Q: A phenylalanine sits on a helix of the target, a HigA family addiction module antitoxin from Parasphingopyxis, in a patch of nonpolar side chains edged with charges.

The target sequence: MSNSILAGLQPMHPGEFLRETVLPGLDESMTGIASALGLSRQSLYQIVNEKRPVTPRVALRLAKAFGNSAEFWLDMQARYDLAIEREEDAEGLARVRALAA

The starting design, an 85-residue minibinder: MSEEELKREAEEEMEDFISASFKVLRKKIKSGDEEELRELFENFLKLLKKYFKGRISEEELKERENILRKVFEEMLKEKEKEEAQ

A model of the two together, with the target as the first chain:
Amino acid sequence: MSNSILAGLQPMHPGEFLRETVLPGLDESMTGIASALGLSRQSLYQIVNEKRPVTPRVALRLAKAFGNSAEFWLDMQARYDLAIEREEDAEGLARVRALAA
Amino acid sequence: MSEEELKREAEEEMEDFISASFKVLRKKIKSGDEEELRELFENFLKLLKKYFKGRISEEELKERENILRKVFEEMLKEKEKEEAQ
Repeated sequence: MSNSILAGLQPMHPGEFLRETVLPGLDESMTGIASALGLSRQSLYQIVNEKRPVTPRVALRLAKAFGNSAEFWLDMQARYDLAIEREEDAEGLARVRALAA
Repeated sequence: MSEEELKREAEEEMEDFISASFKVLRKKIKSGDEEELRELFENFLKLLKKYFKGRISEEELKERENILRKVFEEMLKEKEKEEAQ
């Protein structure tokens, strides 16, 4: 029986963090924030709504804007992508043969 | 990767999460009212606990939450003091 650790791991798209915590604290419009990041308004909107991933290009811009590391943003995105892919490709992954055993 | 290395990486990531969040809170405190600031702070804590659950012990998360609440309340007191002058 699987333990509760898997039930407690909930991936977070960087868009959720931005939408719920970071962007509401800024006194700027979506257009202004996109301009500050050097992104189109549509690109920012899609990231914030979890329709588009944070790429290295976007991560560098977020890191510059908020004074933290680009790795922070990319790691959050990667954890989210892996959690989704493990679910979506479970059958395919079960068929992968171990090559380093 | 050892358990110690995984824990260290998680702790560094948590500090980055907190730093980014508090930079936003410090900026918002200049223009937001207390209700807006409290809502933003509670959303931050909710997401912090969600993202680090299973990677940071519940005891450590609770200790960090208590510290962060004290820091946040100090920020609010400083805002009230400045507005009273």

How does the binder meet that patch?

A: Its first two helices lie across the site, with binder E13, D16 and F17 around that phenylalanine, target F72. All structures and outcomes here are computed predictions for the interface, not measurements. Each variant is compared with the template, the best design so far.

Q: What does D16E do, in helix 1?

A: The modelled interface improves, and this variant becomes the template. Aspartate hydrogen-bonds to target N68 and S69. Glutamate gives up N68 but bonds to both the side chain and backbone of S69, still resting against F72. Its extra reach probably suits this loop.

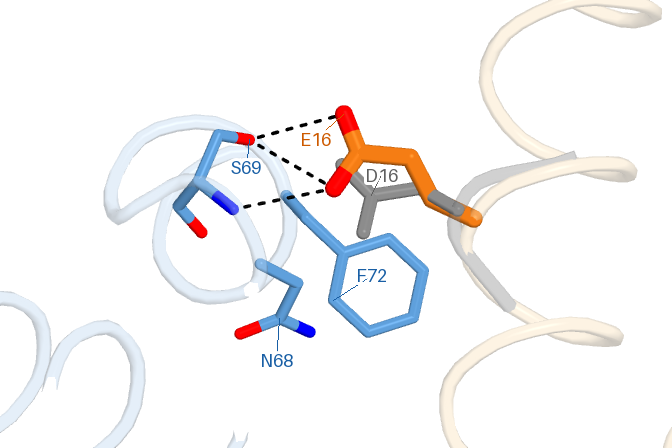
D16E beside target N68, S69 and F72, with the old side chain gray, the new one orange and target residues blue. Only one of the repeated predictions is pictured each time, with dashes for its possible hydrogen bonds; the text counts only contacts that most of the models share.

Q: And E16Y/K50L/K53R?

A: It underperforms in silico. Tyrosine contacts target F17, N68 and F72 but drops the S69 hydrogen bonds, while leucine in helix 2 forfeits the salt bridge to target E16. Loop position 53 hardly engages either way. The pose shifts, and binder F17 leaves target F72 and M76. Lost polar anchors may be responsible.

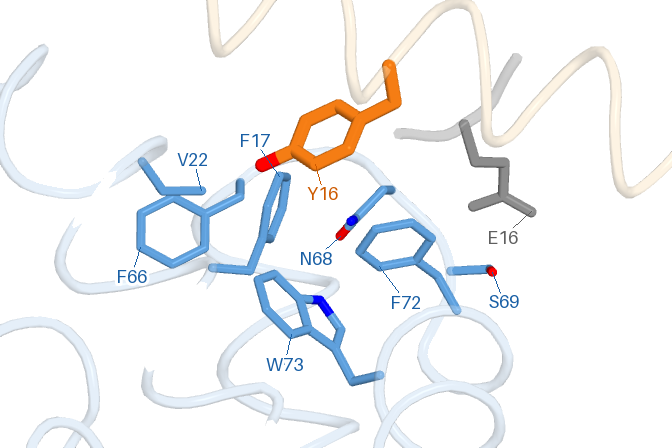
E16Y with target F17, V22, F66, N68, S69, F72 and W73.

Q: What about L37A, in helix 2?

A: Predicted binding is essentially unchanged, so the template stays. Neither leucine nor alanine keeps any lasting contact with the target.

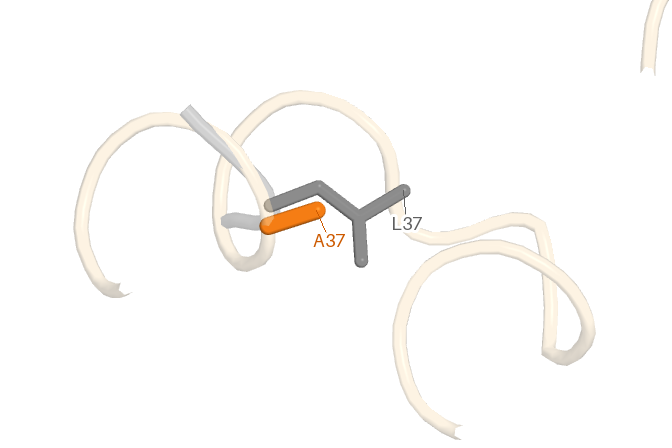
L37A, with no target residue near enough to draw.

Q: How does K23A fare?

A: It is predicted to diminish binding. This helix 1 lysine hydrogen-bonds to the backbone of target F66 and G67, where a helix ends and free carbonyls can welcome a positive charge. Alanine cannot reach them, which likely explains the loss.

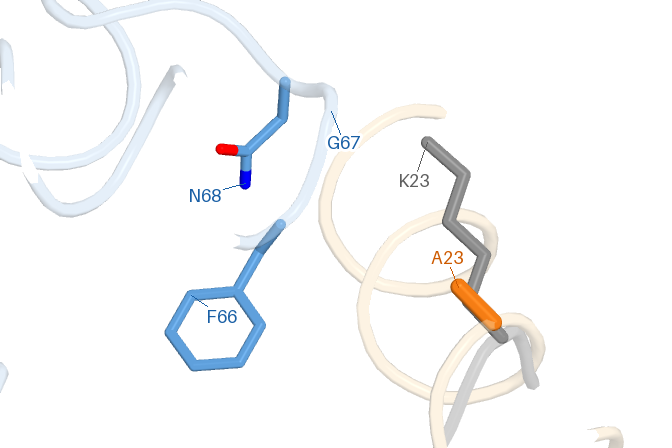
K23A near target F66, G67 and N68.

Q: Take F44M/K50I/R55Q.

A: The modelled interface deteriorates sharply. Methionine keeps the contact with target T21, but isoleucine loses both target M12 and the salt bridge to target E16. Glutamine removes a like-charge pairing with target R79 yet only grazes it. The missing bridge is a plausible cause, though these swaps are not separated.

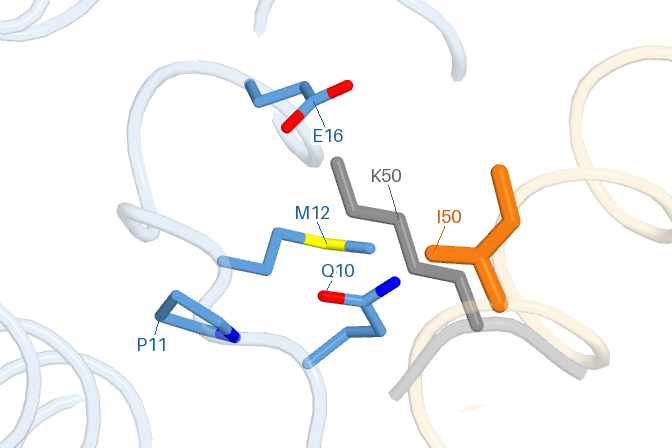
K50I with target Q10, P11, M12 and E16.

Q: What comes of F17M/F44W/K53R?

A: A much poorer predicted binder. Binder F17, in helix 1, nestles among target F17, F72 and M76, and methionine reaches only the two rings. Tryptophan still meets target T21, and position 53 still just brushes target G8. A less filled pocket may contribute, as may the tryptophan's bulk.

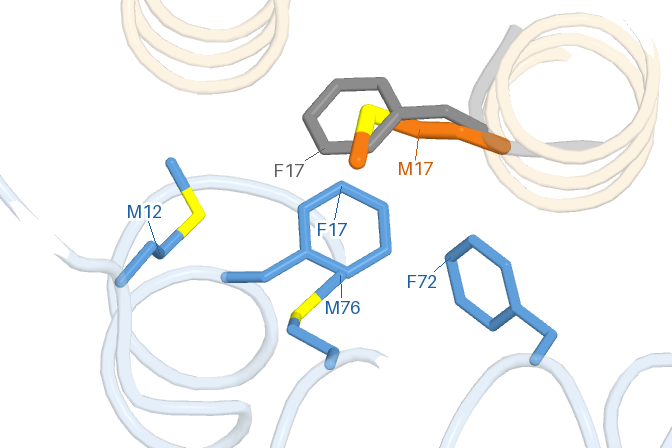
F17M among target M12, F17, F72 and M76.

Q: And E13H/F17L/K23E?

A: This one underperforms badly in silico. Histidine touches target F72, D75 and M76 but lacks glutamate's salt bridge to R79, which binder E9 now makes. Leucine misses target M76. Glutamate at 23 cannot donate hydrogen bonds to backbone carbonyls and loses target F66 and G67. Any of these could contribute.

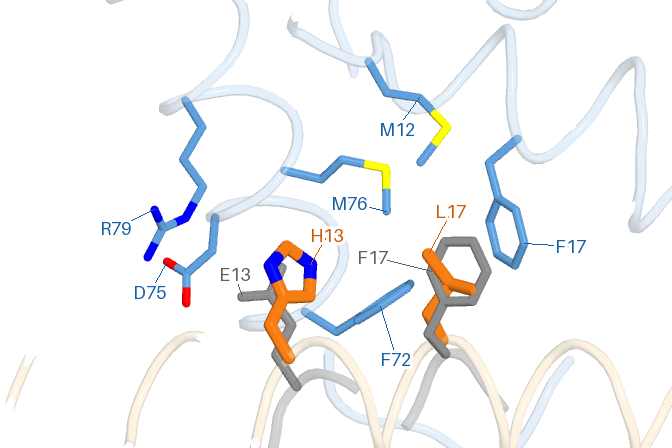
F17L and E13H with target M12, F17, F72, D75, M76 and R79.

Q: What does N66K do, in helix 3?

A: The modelled interface holds level, and the swap is not kept. Both side chains stay clear of the target.

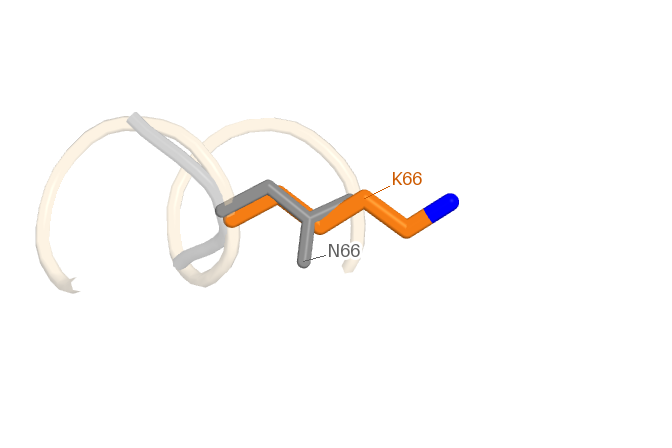
N66K, with no target residue within drawing range.

Q: How about A20V/S31T/N43I?

A: It is predicted to boost binding, and all three swaps join the template. In helix 1, alanine only skims target F17 and N68, whereas valine settles against both and F66, apparently filling a nonpolar gap. Threonine preserves serine's hydrogen bond to target D27. Isoleucine, in helix 2, lies more closely against target E20. Binder E16 also gains a hydrogen bond to target N68. This variant alone cannot divide the credit.

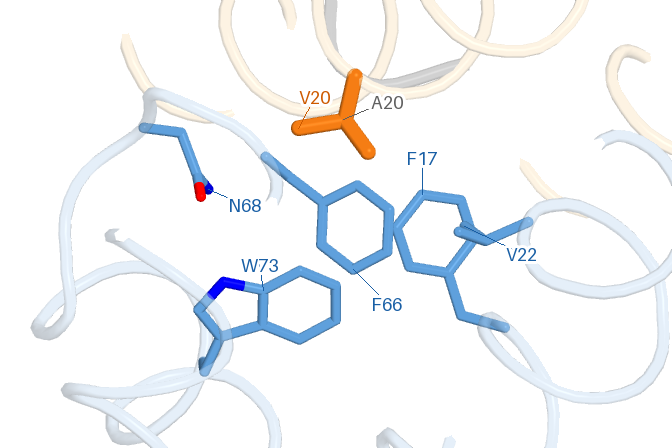
A20V with target F17, V22, F66, N68 and W73.

Q: What happens with F17V?

A: The modelled interface deteriorates. Valine touches target F17 and F72 but falls short of M76, as methionine and leucine do. Since this swap comes alone, it is the most direct evidence that the pocket prefers a large, flat ring.

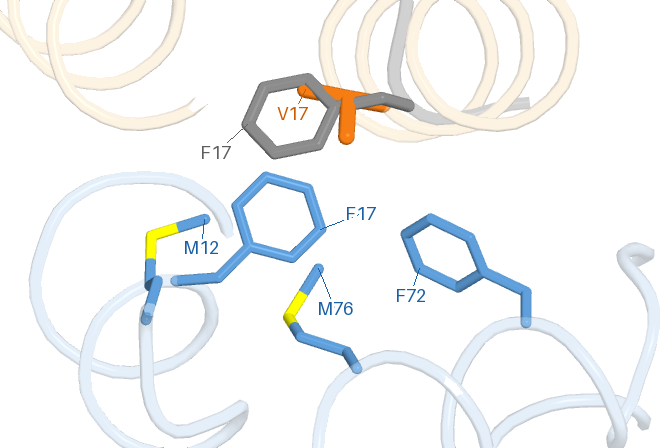
F17V facing target M12, F17, F72 and M76.

Q: And S21T/K28L/L40S?

A: It is a poorer predicted binder. Threonine sits closer against target T21, but leucine at the far end of helix 1 keeps only target G25, giving up the salt bridge to D27. Binder T31 loses its hydrogen bond there too, and serine at 40 leaves target P24. Neglecting that acidic edge may be part of the cost.

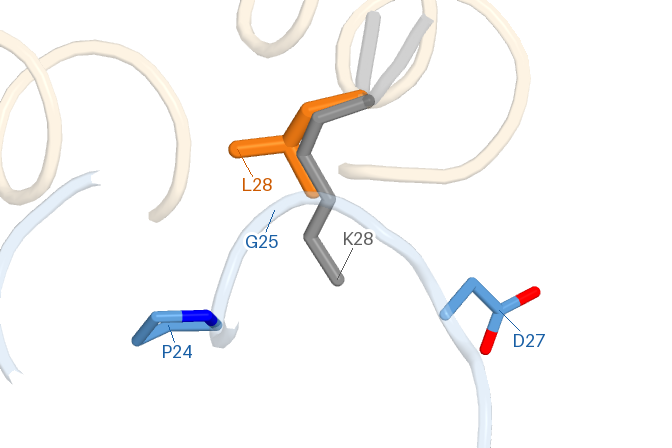
K28L beside target P24, G25 and D27.

Q: What of E13D/L40F/Y51Q?

A: In silico, it underperforms. The shorter aspartate leaves target F72 and sits near the like-charged D75. Phenylalanine trades target P24 for T21. Tyrosine in helix 2 spans target M12, M76 and R79, whereas glutamine keeps only M12, adding a backbone hydrogen bond. The polar links to target D27 also vanish, so the damage may have several sources.

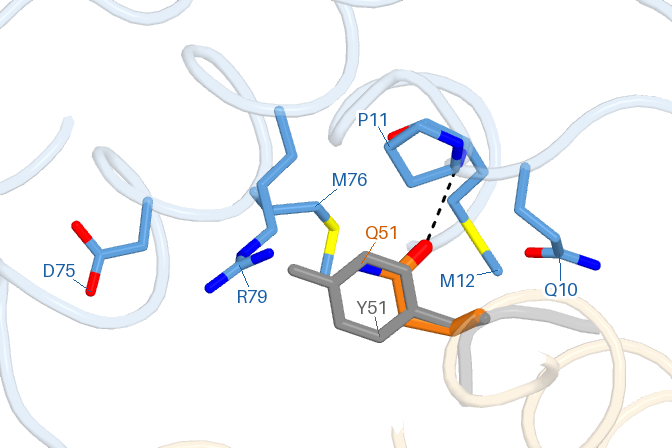
Y51Q with target Q10, P11, M12, D75, M76 and R79.

Q: How does E13L/I43H/Y51F compare?

A: It is predicted to diminish binding greatly. Leucine keeps target F72, histidine only brushes target E20 and T21, and phenylalanine holds target M12 and M76 but loses R79. Removing an acid and a hydroxyl near that arginine could matter, but these modest contact changes do not fully explain the drop.

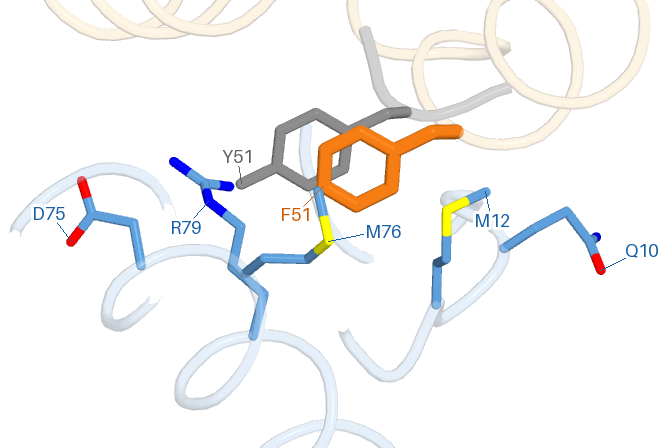
Y51F with target Q10, M12, D75, M76 and R79.

Q: And E16T/F17E/K50Q?

A: The modelled interface deteriorates severely. The binder cannot be placed reliably, so its new contacts are unknown. The swaps remove the glutamate bonded to target N68 and S69, replace the pocket's ring with a charge, and take away target E16's salt-bridge partner. Together that is probably too much to lose.

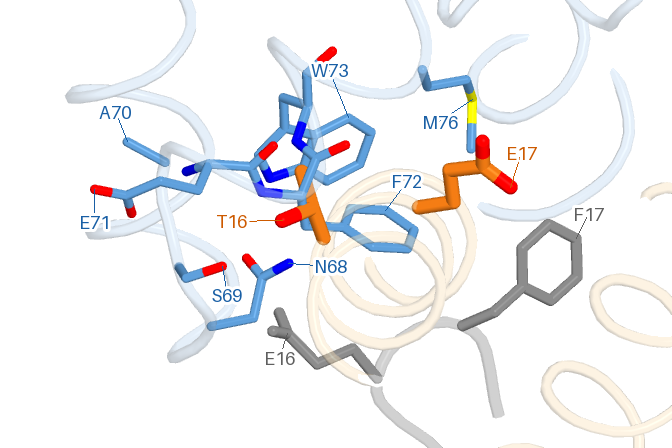
E16T and F17E, laid onto the template's pose, with target N68, S69, A70, E71, F72, W73 and M76.

Q: What does I43N do?

A: It performs about equally in silico, so isoleucine stays. The restored asparagine makes only glancing contact with target E20 and T21. That suggests the earlier gain owes more to V20 or T31, with the added contacts pointing toward V20.

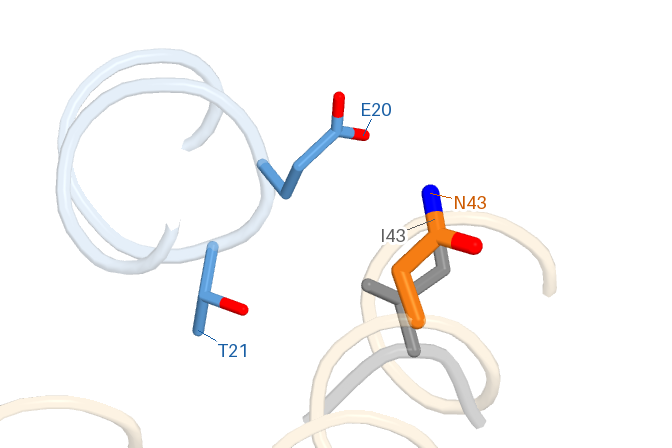
I43N near target E20 and T21.

Q: And K27A, in helix 1?

A: Predicted binding hardly moves, and the template stands. Lysine leans against target L26 and alanine does not. Binder K23 also loses its bond to target G67, and binder L47 its contact with target E16, apparently at little cost.

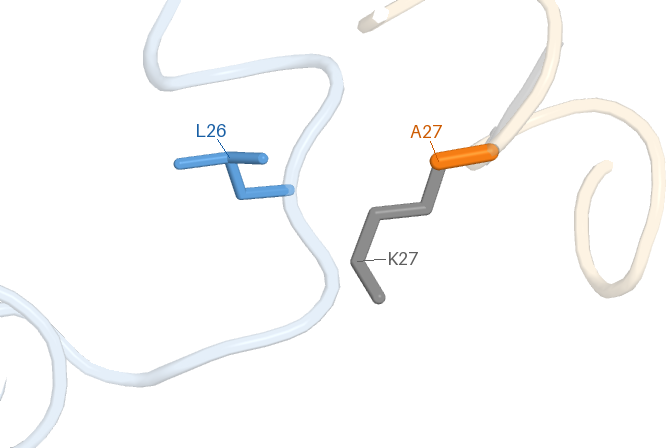
K27A next to target L26.

Q: Which design is best overall?

A: The one carrying D16E/A20V/S31T/N43I, a far better predicted binder than the start, with a confidently modelled interface.

Its sequence: MSEEELKREAEEEMEEFISVSFKVLRKKIKTGDEEELRELFEIFLKLLKKYFKGRISEEELKERENILRKVFEEMLKEKEKEEAQ

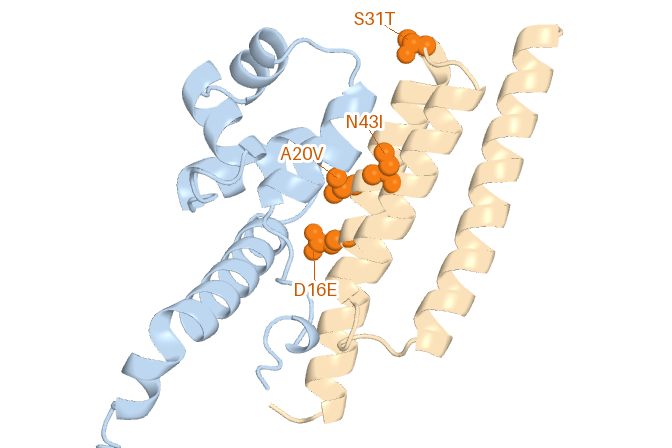
The final complex, with the target pale blue, the binder pale orange and side chains that differ from the start as orange spheres.

Q: What does this target want from a binder?

A: The predictions favor a nonpolar center ringed by polar anchors. Single swaps support phenylalanine at binder 17 for the pocket of target F17, F72 and M76, glutamate at 16 for the S69 loop, and lysine at 23 for the backbone around F66.

Combined swaps suggest, less firmly, valine at binder 20 against target F17 and F66, lysine at 50 for target E16, tyrosine at 51 across target M12, M76 and R79, and glutamate at 13 beside target F72. They also point to lysine at 28 and a small hydroxyl side chain at 31 for target D27. Binder positions 27, 37, 43 and 66 tolerate the swaps tried.

The predictions argue against shrinking the ring at 17, putting a charge in its pocket, or trading the polar anchors for nonpolar side chains.